Nanobody design against a bacterial intermediate-associated protein 30 domain

The target was a bacterial NADH:ubiquinone oxidoreductase intermediate-associated protein 30 domain-containing protein.

Target sequence: MCQRMFFVAASLCLVFTCSASPARAEGEENETVPLFEFEDSTESNWSVVNDGVMGGRSKGYREVAGGIMRFDGTLVTRGGGFTSVWTPRRVDLSSFDGLEMRVRGNGRDFEVEVNDGLRYGWRNVSRRIPFETTEEWRTVRVPFSDVRSTVFGEPVNVAQIDLASVERFGFYILDGIDGPFWLEIDSVRAYRGR

Starting nanobody, numbered sequentially along the chain: DVQLVESGGGLVQPGGSLRLSCAYSGSTHRFYVVDWYRQAPGKERELVAGIESKSEDEADSTNYADSVKGRFTISRDSAKNTVYLQMNSLKPEDTAVYYCNAGRMENGRWFNYWGQGTQVTVSS

Backbone model:
């Protein structure tokens, strides 16, 4: 434990030494920490899941290039109505308030998924937060307090997301509208503060 | 109009085997999730086995209750719109009505369906 006191001519300079010298307060407002920047081709391990798993005909595609992930395709709601892209990523987000994302799209609504591995029975609980897009690049913040938890698309009354145990990220479209969609993501960061 | 029909139940001796089927009609699309439940007289309905669809390039995901793990196997035949529960090494405590529950998305909305059940009786 560092000792302080008496920086009069005699005591202040001391002596009082910590090997580390914290000179200022921690927890500065509006801090962000990068999660995905898409500037390295090794960040191309995102996988697409289409509603073809239940006989639907929606198709999604993803490409990571030029510092951007593009998720695009076509929804066909008859027989299904979703497509998604996801990646494994283990991270402790317990000191953060939400995700800050720089995104644009074709005006459709998407959901970001942040899963903590909680199960309801044997099924993973999906932790998702909706967000809207425009064709202009925008910084969007989605607070973790807005997380909606579902199993098989149905809301479930389960424990709140354990932000210390985040293991998976994803993006979904299931807005109930037929037709083309595109979403471009420049960055995903965790934020705390305002 | 979607209907789920269980079949394959019956009377069997301890140590015997049965294969249950959960077939659906009224839709050409398969279900994302199909679960088998069972309910013994005077007991609550319990989850027994489940199967979740994966992409065409991946095997379906399966899960089992501890009481049946290693004895029961759930599988899917997509060409027949049918999910099976192969039950081996049956015990008297497996006696119950077995129900399937299936979930899917249609027109951007989730739906769940139940069958009417099939009786399994394990008795000497």
């Amino acid at each position: 434990m560092c000792q302080r006191m008496f920086f009069v001519a005699a005591s202040l300079c001391l002596v009082f030494t910590c090997s580390a010298s914290p000179a200022r307060a921690e927890g500065e407002e509006n801090e962000t920490v990068p999660l995905f920047e898409f500037e390295d081709s090794t960040e191309s391990n995102w996988s697409v899941v289409n509603d073809g798993v239940m006989g639907g005909r929606s198709k999604g595609y993803r490409e990571v290039a030029g510092g951007i992930m593009r998720f695009d395709g076509t929804l066909v709601t008859r027989g299904g109505g979703f497509t998604s892209v996801w990646t494994p990523r283990r991270v402790d987000l317990s000191s953060f308030d939400g995700l800050e994302m720089r995104v644009r799209g074709n005006g459709r609504d998407f959901e970001v998924e942040v899963n903590d591995g909680l199960r309801y029975g044997w099924r993973n609980v999906s932790r998702r937060i909706p967000f809207e897009t425009t064709e202009e690049w925008r910084t969007v913040r989605v607070p973790f307090s807005d997380v909606r938890s579902t199993v098989f698309g149905e809301p479930v009354n389960v424990a709140q997301i354990d932000l210390a145990s985040v293991e998976r990220f994803g993006f979904y479209i299931l807005d109930g509208i037929d037709g083309p969609f595109w979403l471009e993501i420049d960055s995903v960061r965790a934020y705390r503060g305002r | 109009d979607v209907q789920l029909v269980e079949s394959g139940g019956g009377l069997v001796q301890p140590g015997g085997s049965l294969r249950l089927s959960c077939a659906y009609s009224g839709s050409t699309h398969r279900f994302y999730v199909v679960d088998w439940y069972r309910q013994a007289p005077g007991k609550e309905r319990e989850l027994v086995a489940g199967i979740e669809s994966k992409s065409e390039d991946e095997a379906d995901s399966t899960n089992y209750a501890d009481s049946v793990k290693g004895r029961f196997t759930i599988s899917r035949d997509s060409a027949k719109n049918t999910v099976y529960l192969q039950m081996n090494s049956l015990k008297p405590e497996d006696t119950a009505v077995y129900y399937c529950n299936a979930g899917r998305m249609e027109n951007g909305r989730w739906f769940n369906y139940w069958g009417q059940g099939t009786q399994v009786t394990v008795s000497s």

All structures and effects on binding described here came from computation, not experiment.

Round 1 made R30->K in the starting design, the initial reference. This CDR1 arginine lay against target V53 and M54 and hydrogen-bonded to the V53 backbone. The prediction was essentially unchanged, so the reference stayed. Lysine made no lasting contact, suggesting that arginine's contacts contributed little.

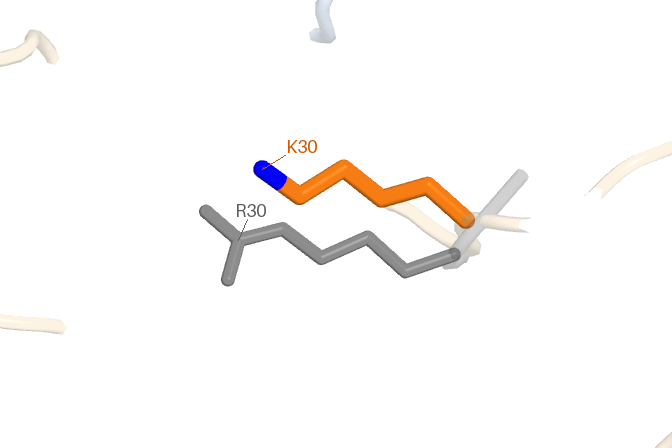
R30->K, with no target residue near enough to draw; close-ups show old side chains gray, new ones orange and target residues blue. In every panel, a dashed line is a polar contact in that particular model; the text follows the consensus of the predictions, so the two can differ.

Round 2 tried G50->S + K54->Y in CDR2, where the old residues grazed target W122 and V53, respectively. The modelled interface deteriorated and the pair was dropped. Serine met W122 and hydrogen-bonded to target R123, while tyrosine still only grazed V53. These contacts did not explain the loss.

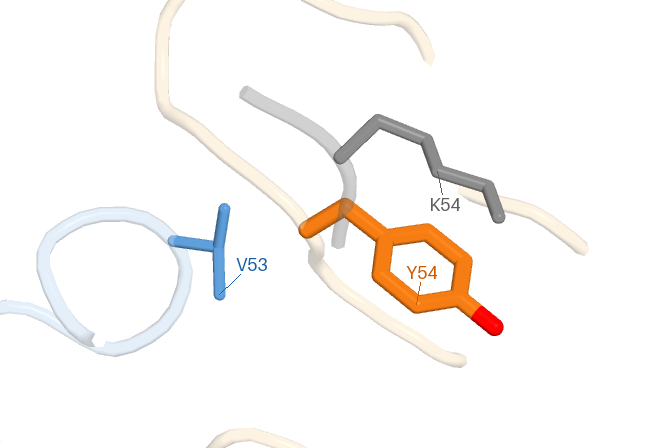
K54->Y beside target V53.

Round 3 combined E106->Q + G108->N in CDR3. E106 rested against target R78 and hydrogen-bonded to the G79 backbone, while G108 shared a backbone hydrogen bond with target G80. The pair came out behind in the prediction and was discarded. Asparagine kept its bond and reached target L174 and G176, but glutamine lost both the R78 contact and the G79 bond, possibly outweighing that gain.

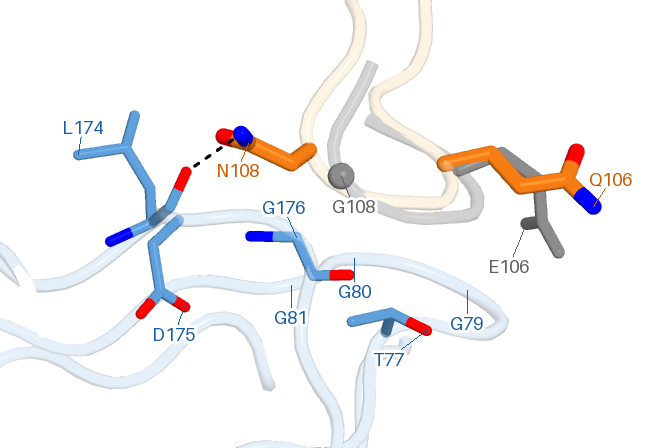
E106->Q + G108->N near target T77, G79, G80, L174 and G176.

Round 4 tested R30->G + G108->R, replacing the arginine against target V53 and M54 and the glycine bonded to target G80. This was predicted to weaken binding greatly and was not kept. No reliable binding arrangement emerged. Arginine may have crowded the G80 loop, or glycine may have loosened CDR1.

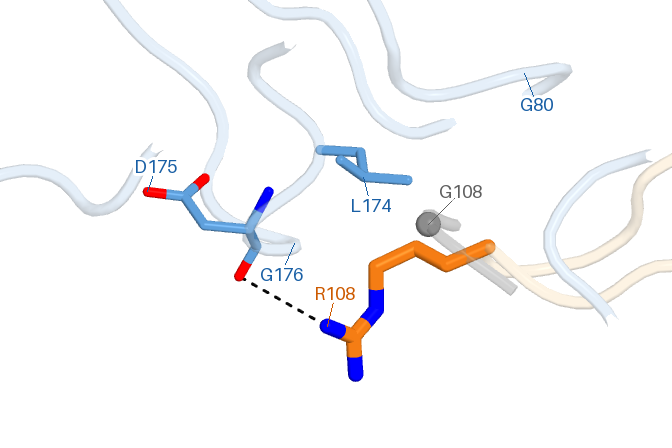
G108->R near target G80, L174, D175 and G176.

Round 5 introduced S53->V + M105->Q. In CDR2, S53 touched target V53 and hydrogen-bonded to its backbone; in CDR3, M105 lay against target M54, G80 and F82, with a backbone bond to G80. The changes were expected to hurt and were dropped. Valine, lacking a hydroxyl, lost contact, and the more polar glutamine kept only the packing with G80 and F82. Either loss could have mattered.

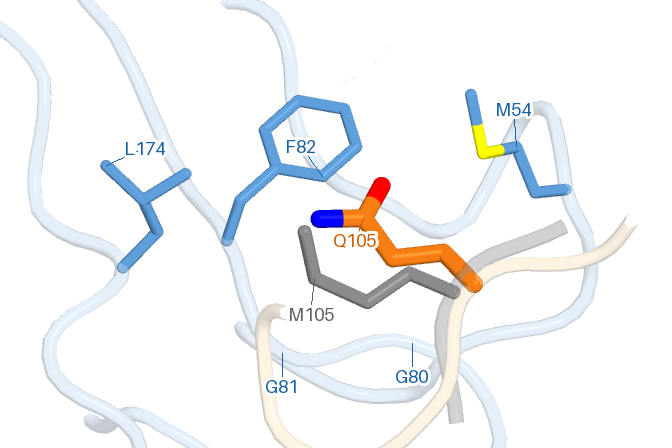
M105->Q among target M54, G80 and F82.

Round 6 made E56->P at a CDR2 position with no lasting target contact. The modelled interface held level, and the reference remained. Binder W110 picked up target M54, but proline made no steady contact, probably explaining its small effect.

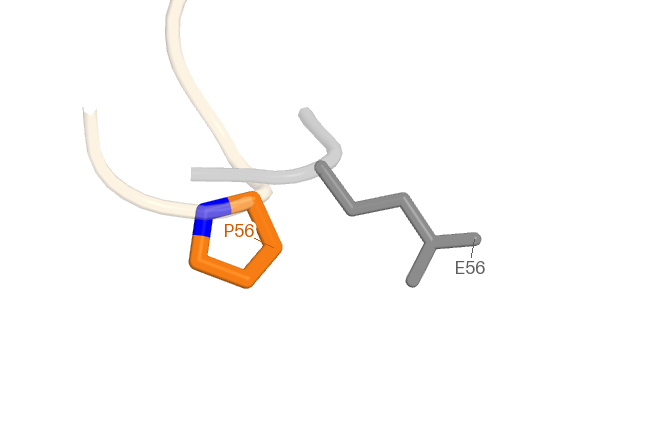
E56->P, with no target residue near enough to draw.

Round 7 paired Y32->N + I51->P. The CDR1 tyrosine covered target V53 and M54, whereas the CDR2 isoleucine had no stable contact. Binding was predicted to weaken, and neither change was kept. The nanobody shifted: N32 hydrogen-bonded to the M54 backbone, P51 made backbone bonds with target W122 and R123, and framework residues met target Y120. Losing the aromatic ring or distorting the backbone with proline could have caused the shift.

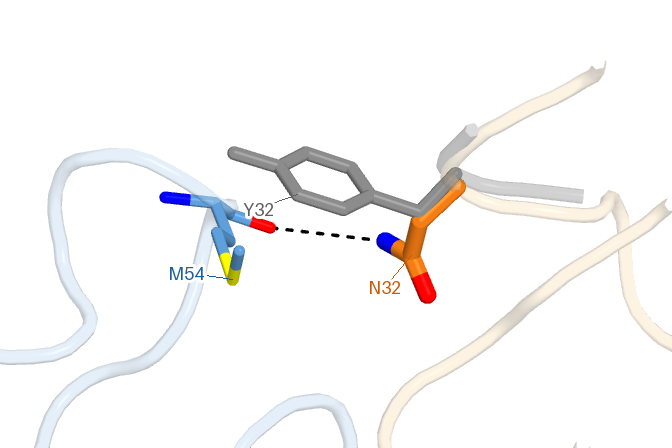
Y32->N beside target M54.

Round 8 tried M105->Y alone, replacing the methionine against target M54, G80 and F82. It came out even in the prediction and was not adopted. Tyrosine retained that packing, reached target F152 and traded the G80 hydrogen bond for one to the F152 backbone. This greasy patch apparently had room for a ring.

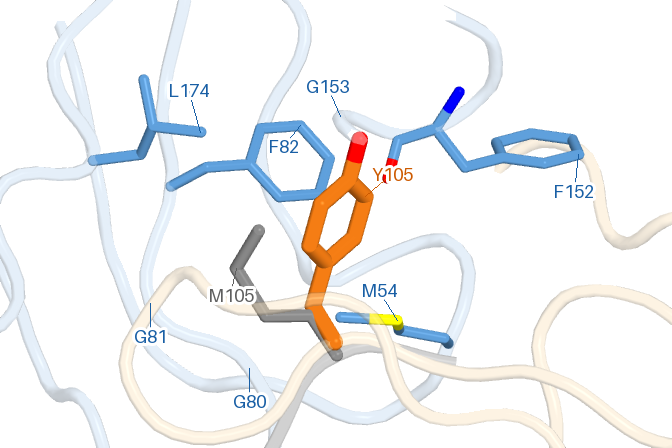
M105->Y among target M54, G80, F82 and F152.

Round 9 combined S53->F + M105->Q, replacing the serine bonded to target V53 and the methionine against target M54, G80 and F82. The modelled interface deteriorated sharply, and the pair was rejected. The complex could not be placed reliably. Since round 5 also carried Q105, the larger loss suggested that bulky phenylalanine fitted position 53 less well than valine.

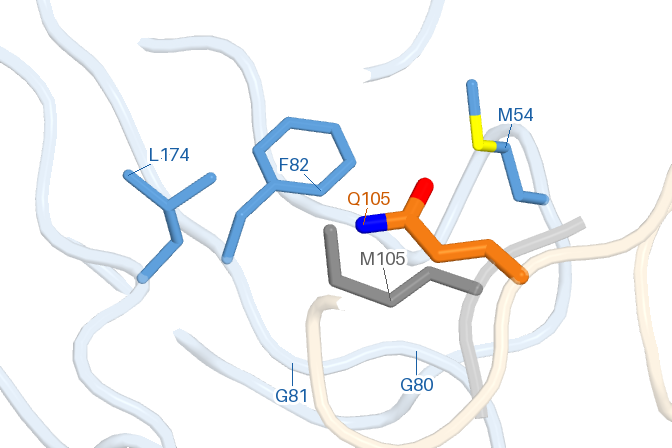
M105->Q near target M54, G80 and F82.

Round 10 tested N107->Y in CDR3, where asparagine made backbone-to-backbone hydrogen bonds with target T77 and G80. The change was predicted to strengthen binding and became the reference. Tyrosine preserved those bonds and lay against target T77 and R78, probably helping by covering more of the loop.

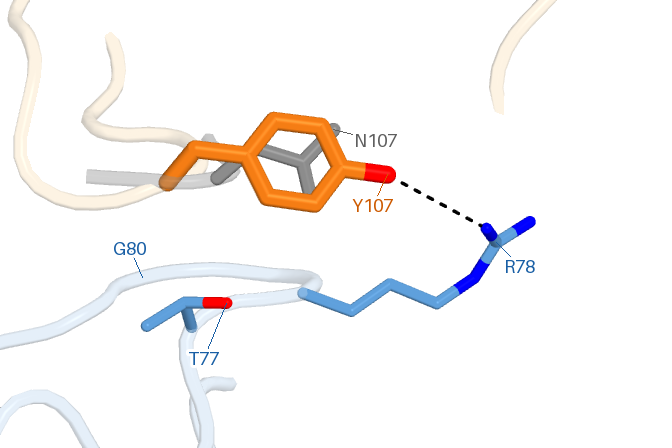
N107->Y beside target T77, R78 and G80.

Round 11 made Y107->L, replacing the ring against target T77 and R78. The prediction hardly moved, so tyrosine stayed. Leucine kept the backbone bonds and T77 packing but not the R78 contact, suggesting that nonpolar bulk mattered more than aromaticity.

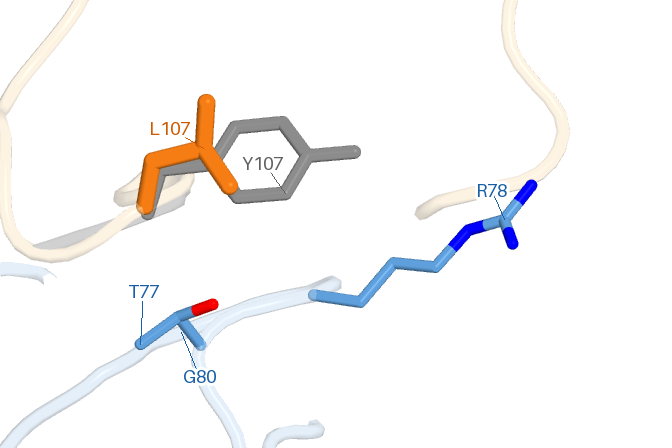
Y107->L beside target T77, R78 and G80.

Round 12 tried E106->H, replacing the glutamate that touched target R78 and bonded to G79. This was expected neither to help nor to hurt, and was not retained. Histidine preserved both interactions, so a negative charge seemed unnecessary.

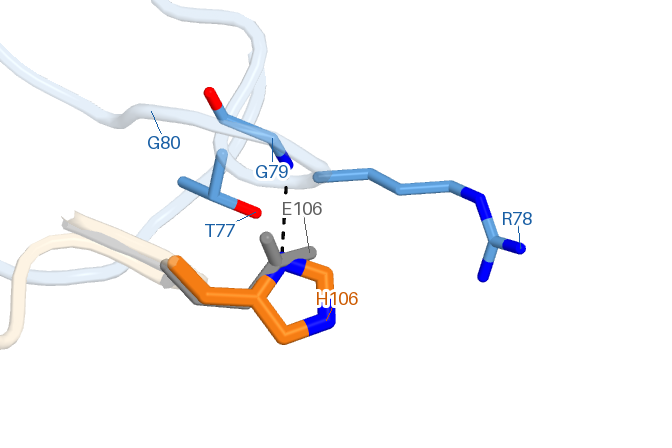
E106->H near target R78 and G79.

Round 13 introduced G103->P + E106->D in CDR3. The glycine had no lasting contact, and the glutamate engaged target R78 and G79. The modelled interface improved greatly, making this the reference. Proline lay against target F152, while aspartate kept the G79 bond without the R78 contact. Binder R104 gained a bond to the target M54 backbone, and M105 reached target G81 and L174. Meanwhile, binder R30 and M105 lost their bonds to V53 and G80, and Y107 left T77. Proline may have stiffened CDR3 in a useful shape, but neither change was tested alone.

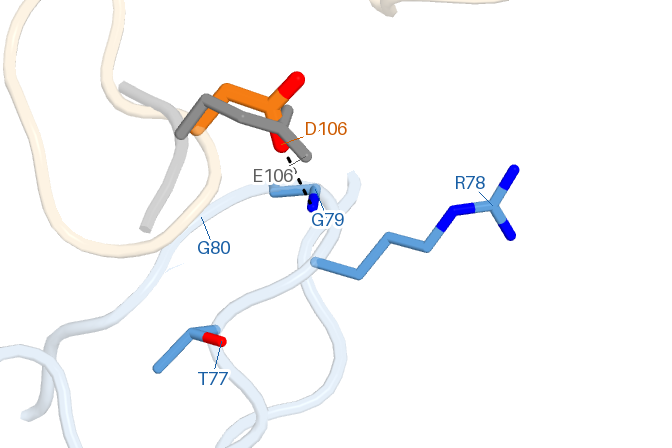
E106->D near target R78 and G79.

Round 14 made G108->S at the glycine bonded to target G80. Predicted binding stayed about the same, and glycine was retained. Serine kept that bond, added others to the target G81 and G176 backbones and touched L174, which binder M105 no longer reached. A small side chain apparently fitted without net benefit.

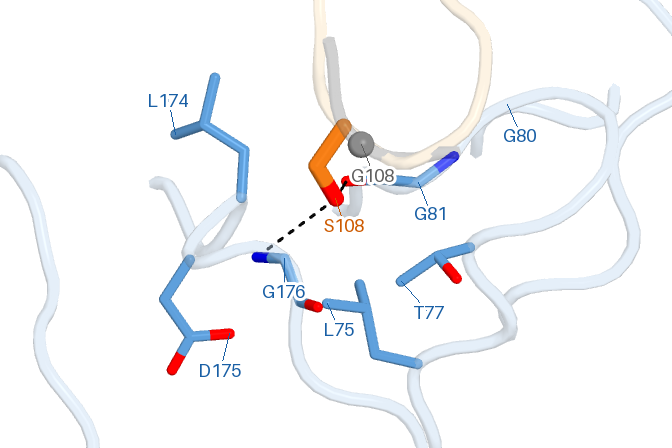
G108->S among target G80, G81, L174 and G176.

Round 15 paired V34->A + I51->Y, in CDR1 and CDR2, where both old residues only brushed target R123. The pair finished level in the prediction and was not kept. Alanine remained peripheral and tyrosine made a backbone hydrogen bond with R123, suggesting that neither side chain mattered much to the interface.

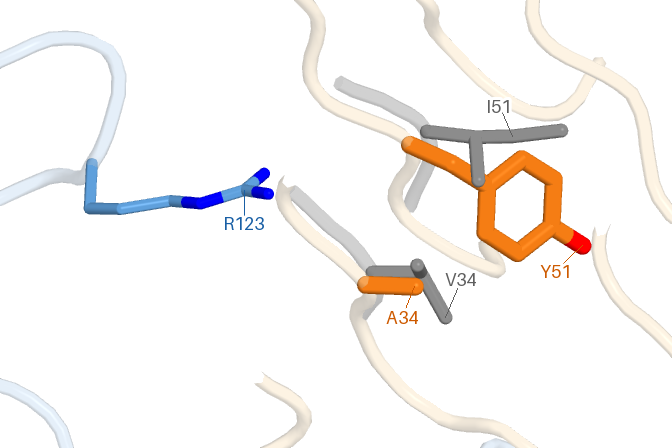
V34->A + I51->Y near target R123.

Round 16 revisited R30->K, with arginine now bonded to the target G52 backbone and touching M54 and G55. The modelled interface neither improved nor deteriorated appreciably, so arginine stayed. Lysine kept only the M54 contact, again suggesting that arginine's hydrogen bond was dispensable.

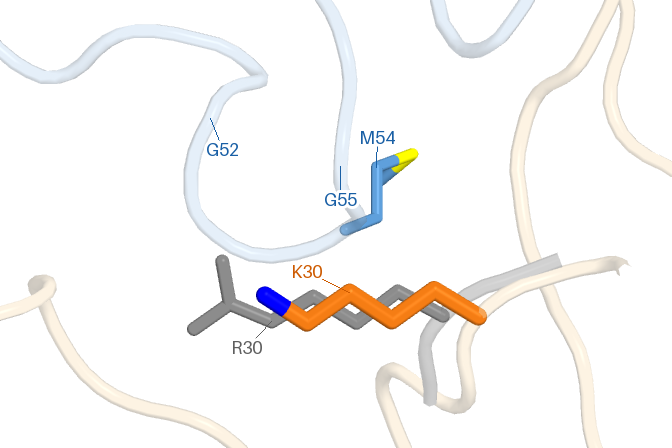
R30->K near target G52, M54 and G55.

Round 17 tested R30->L + W110->F. The arginine engaged target G52, M54 and G55, and the CDR3 tryptophan covered target M54, F152 and G153. The pair came out behind in the prediction and was dropped. Leucine only skimmed M54 and G55, and phenylalanine exchanged M54 for target L174. Binder N112 gained a bond to target E154, but S53 lost its bond to V53. Thinner coverage of M54 was a plausible cause.

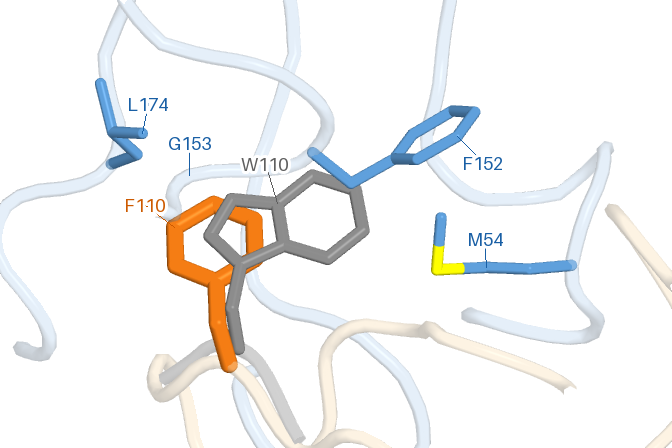
W110->F among target M54, F152, G153 and L174.

The best design came from round 13 and carried G103->P + E106->D + N107->Y. It came out far ahead of the start in the prediction, with a confidently modelled interface.

Final sequence: DVQLVESGGGLVQPGGSLRLSCAYSGSTHRFYVVDWYRQAPGKERELVAGIESKSEDEADSTNYADSVKGRFTISRDSAKNTVYLQMNSLKPEDTAVYYCNAPRMDYGRWFNYWGQGTQVTVSS

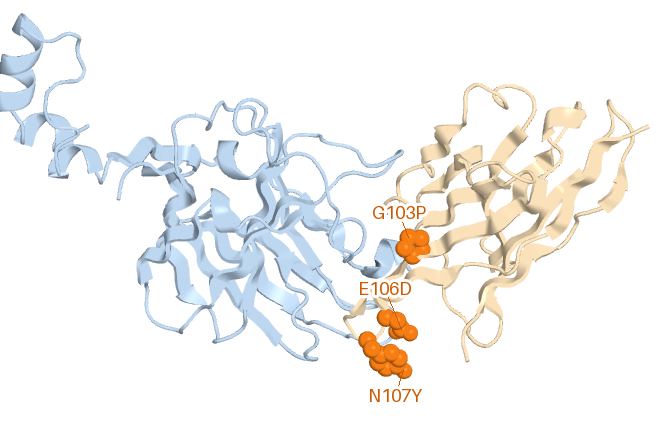
The final complex, with the target pale blue, the binder pale orange and changed side chains as orange spheres.

Overall, the predictions favored nonpolar coverage of target M54, F82 and F152, supplied by binder Y32, V33, P103, M105 and W110, with tyrosine also tolerated at 105. Along the target's T77 to G80 loop, they favored hydrogen bonds to the backbone from binder 104 and 106 to 108, with tyrosine or leucine at 107 and glycine or serine at 108. The largest gain came from P103 and D106 together. Binder S53 bonded to target V53, and either arginine or lysine served at 30. Binder D35 and E52 formed salt bridges with target R123, and L47 and N63 met target W122, although these four positions were never varied.

The predictions argued for caution with valine or phenylalanine at binder 53, glutamine at 105 or 106, larger residues at 108, proline at 51, S50 with Y54, and loss of the basic residue at 30 or the large rings at 32 and 110. Each of those setbacks came from paired changes, so individual blame remained uncertain.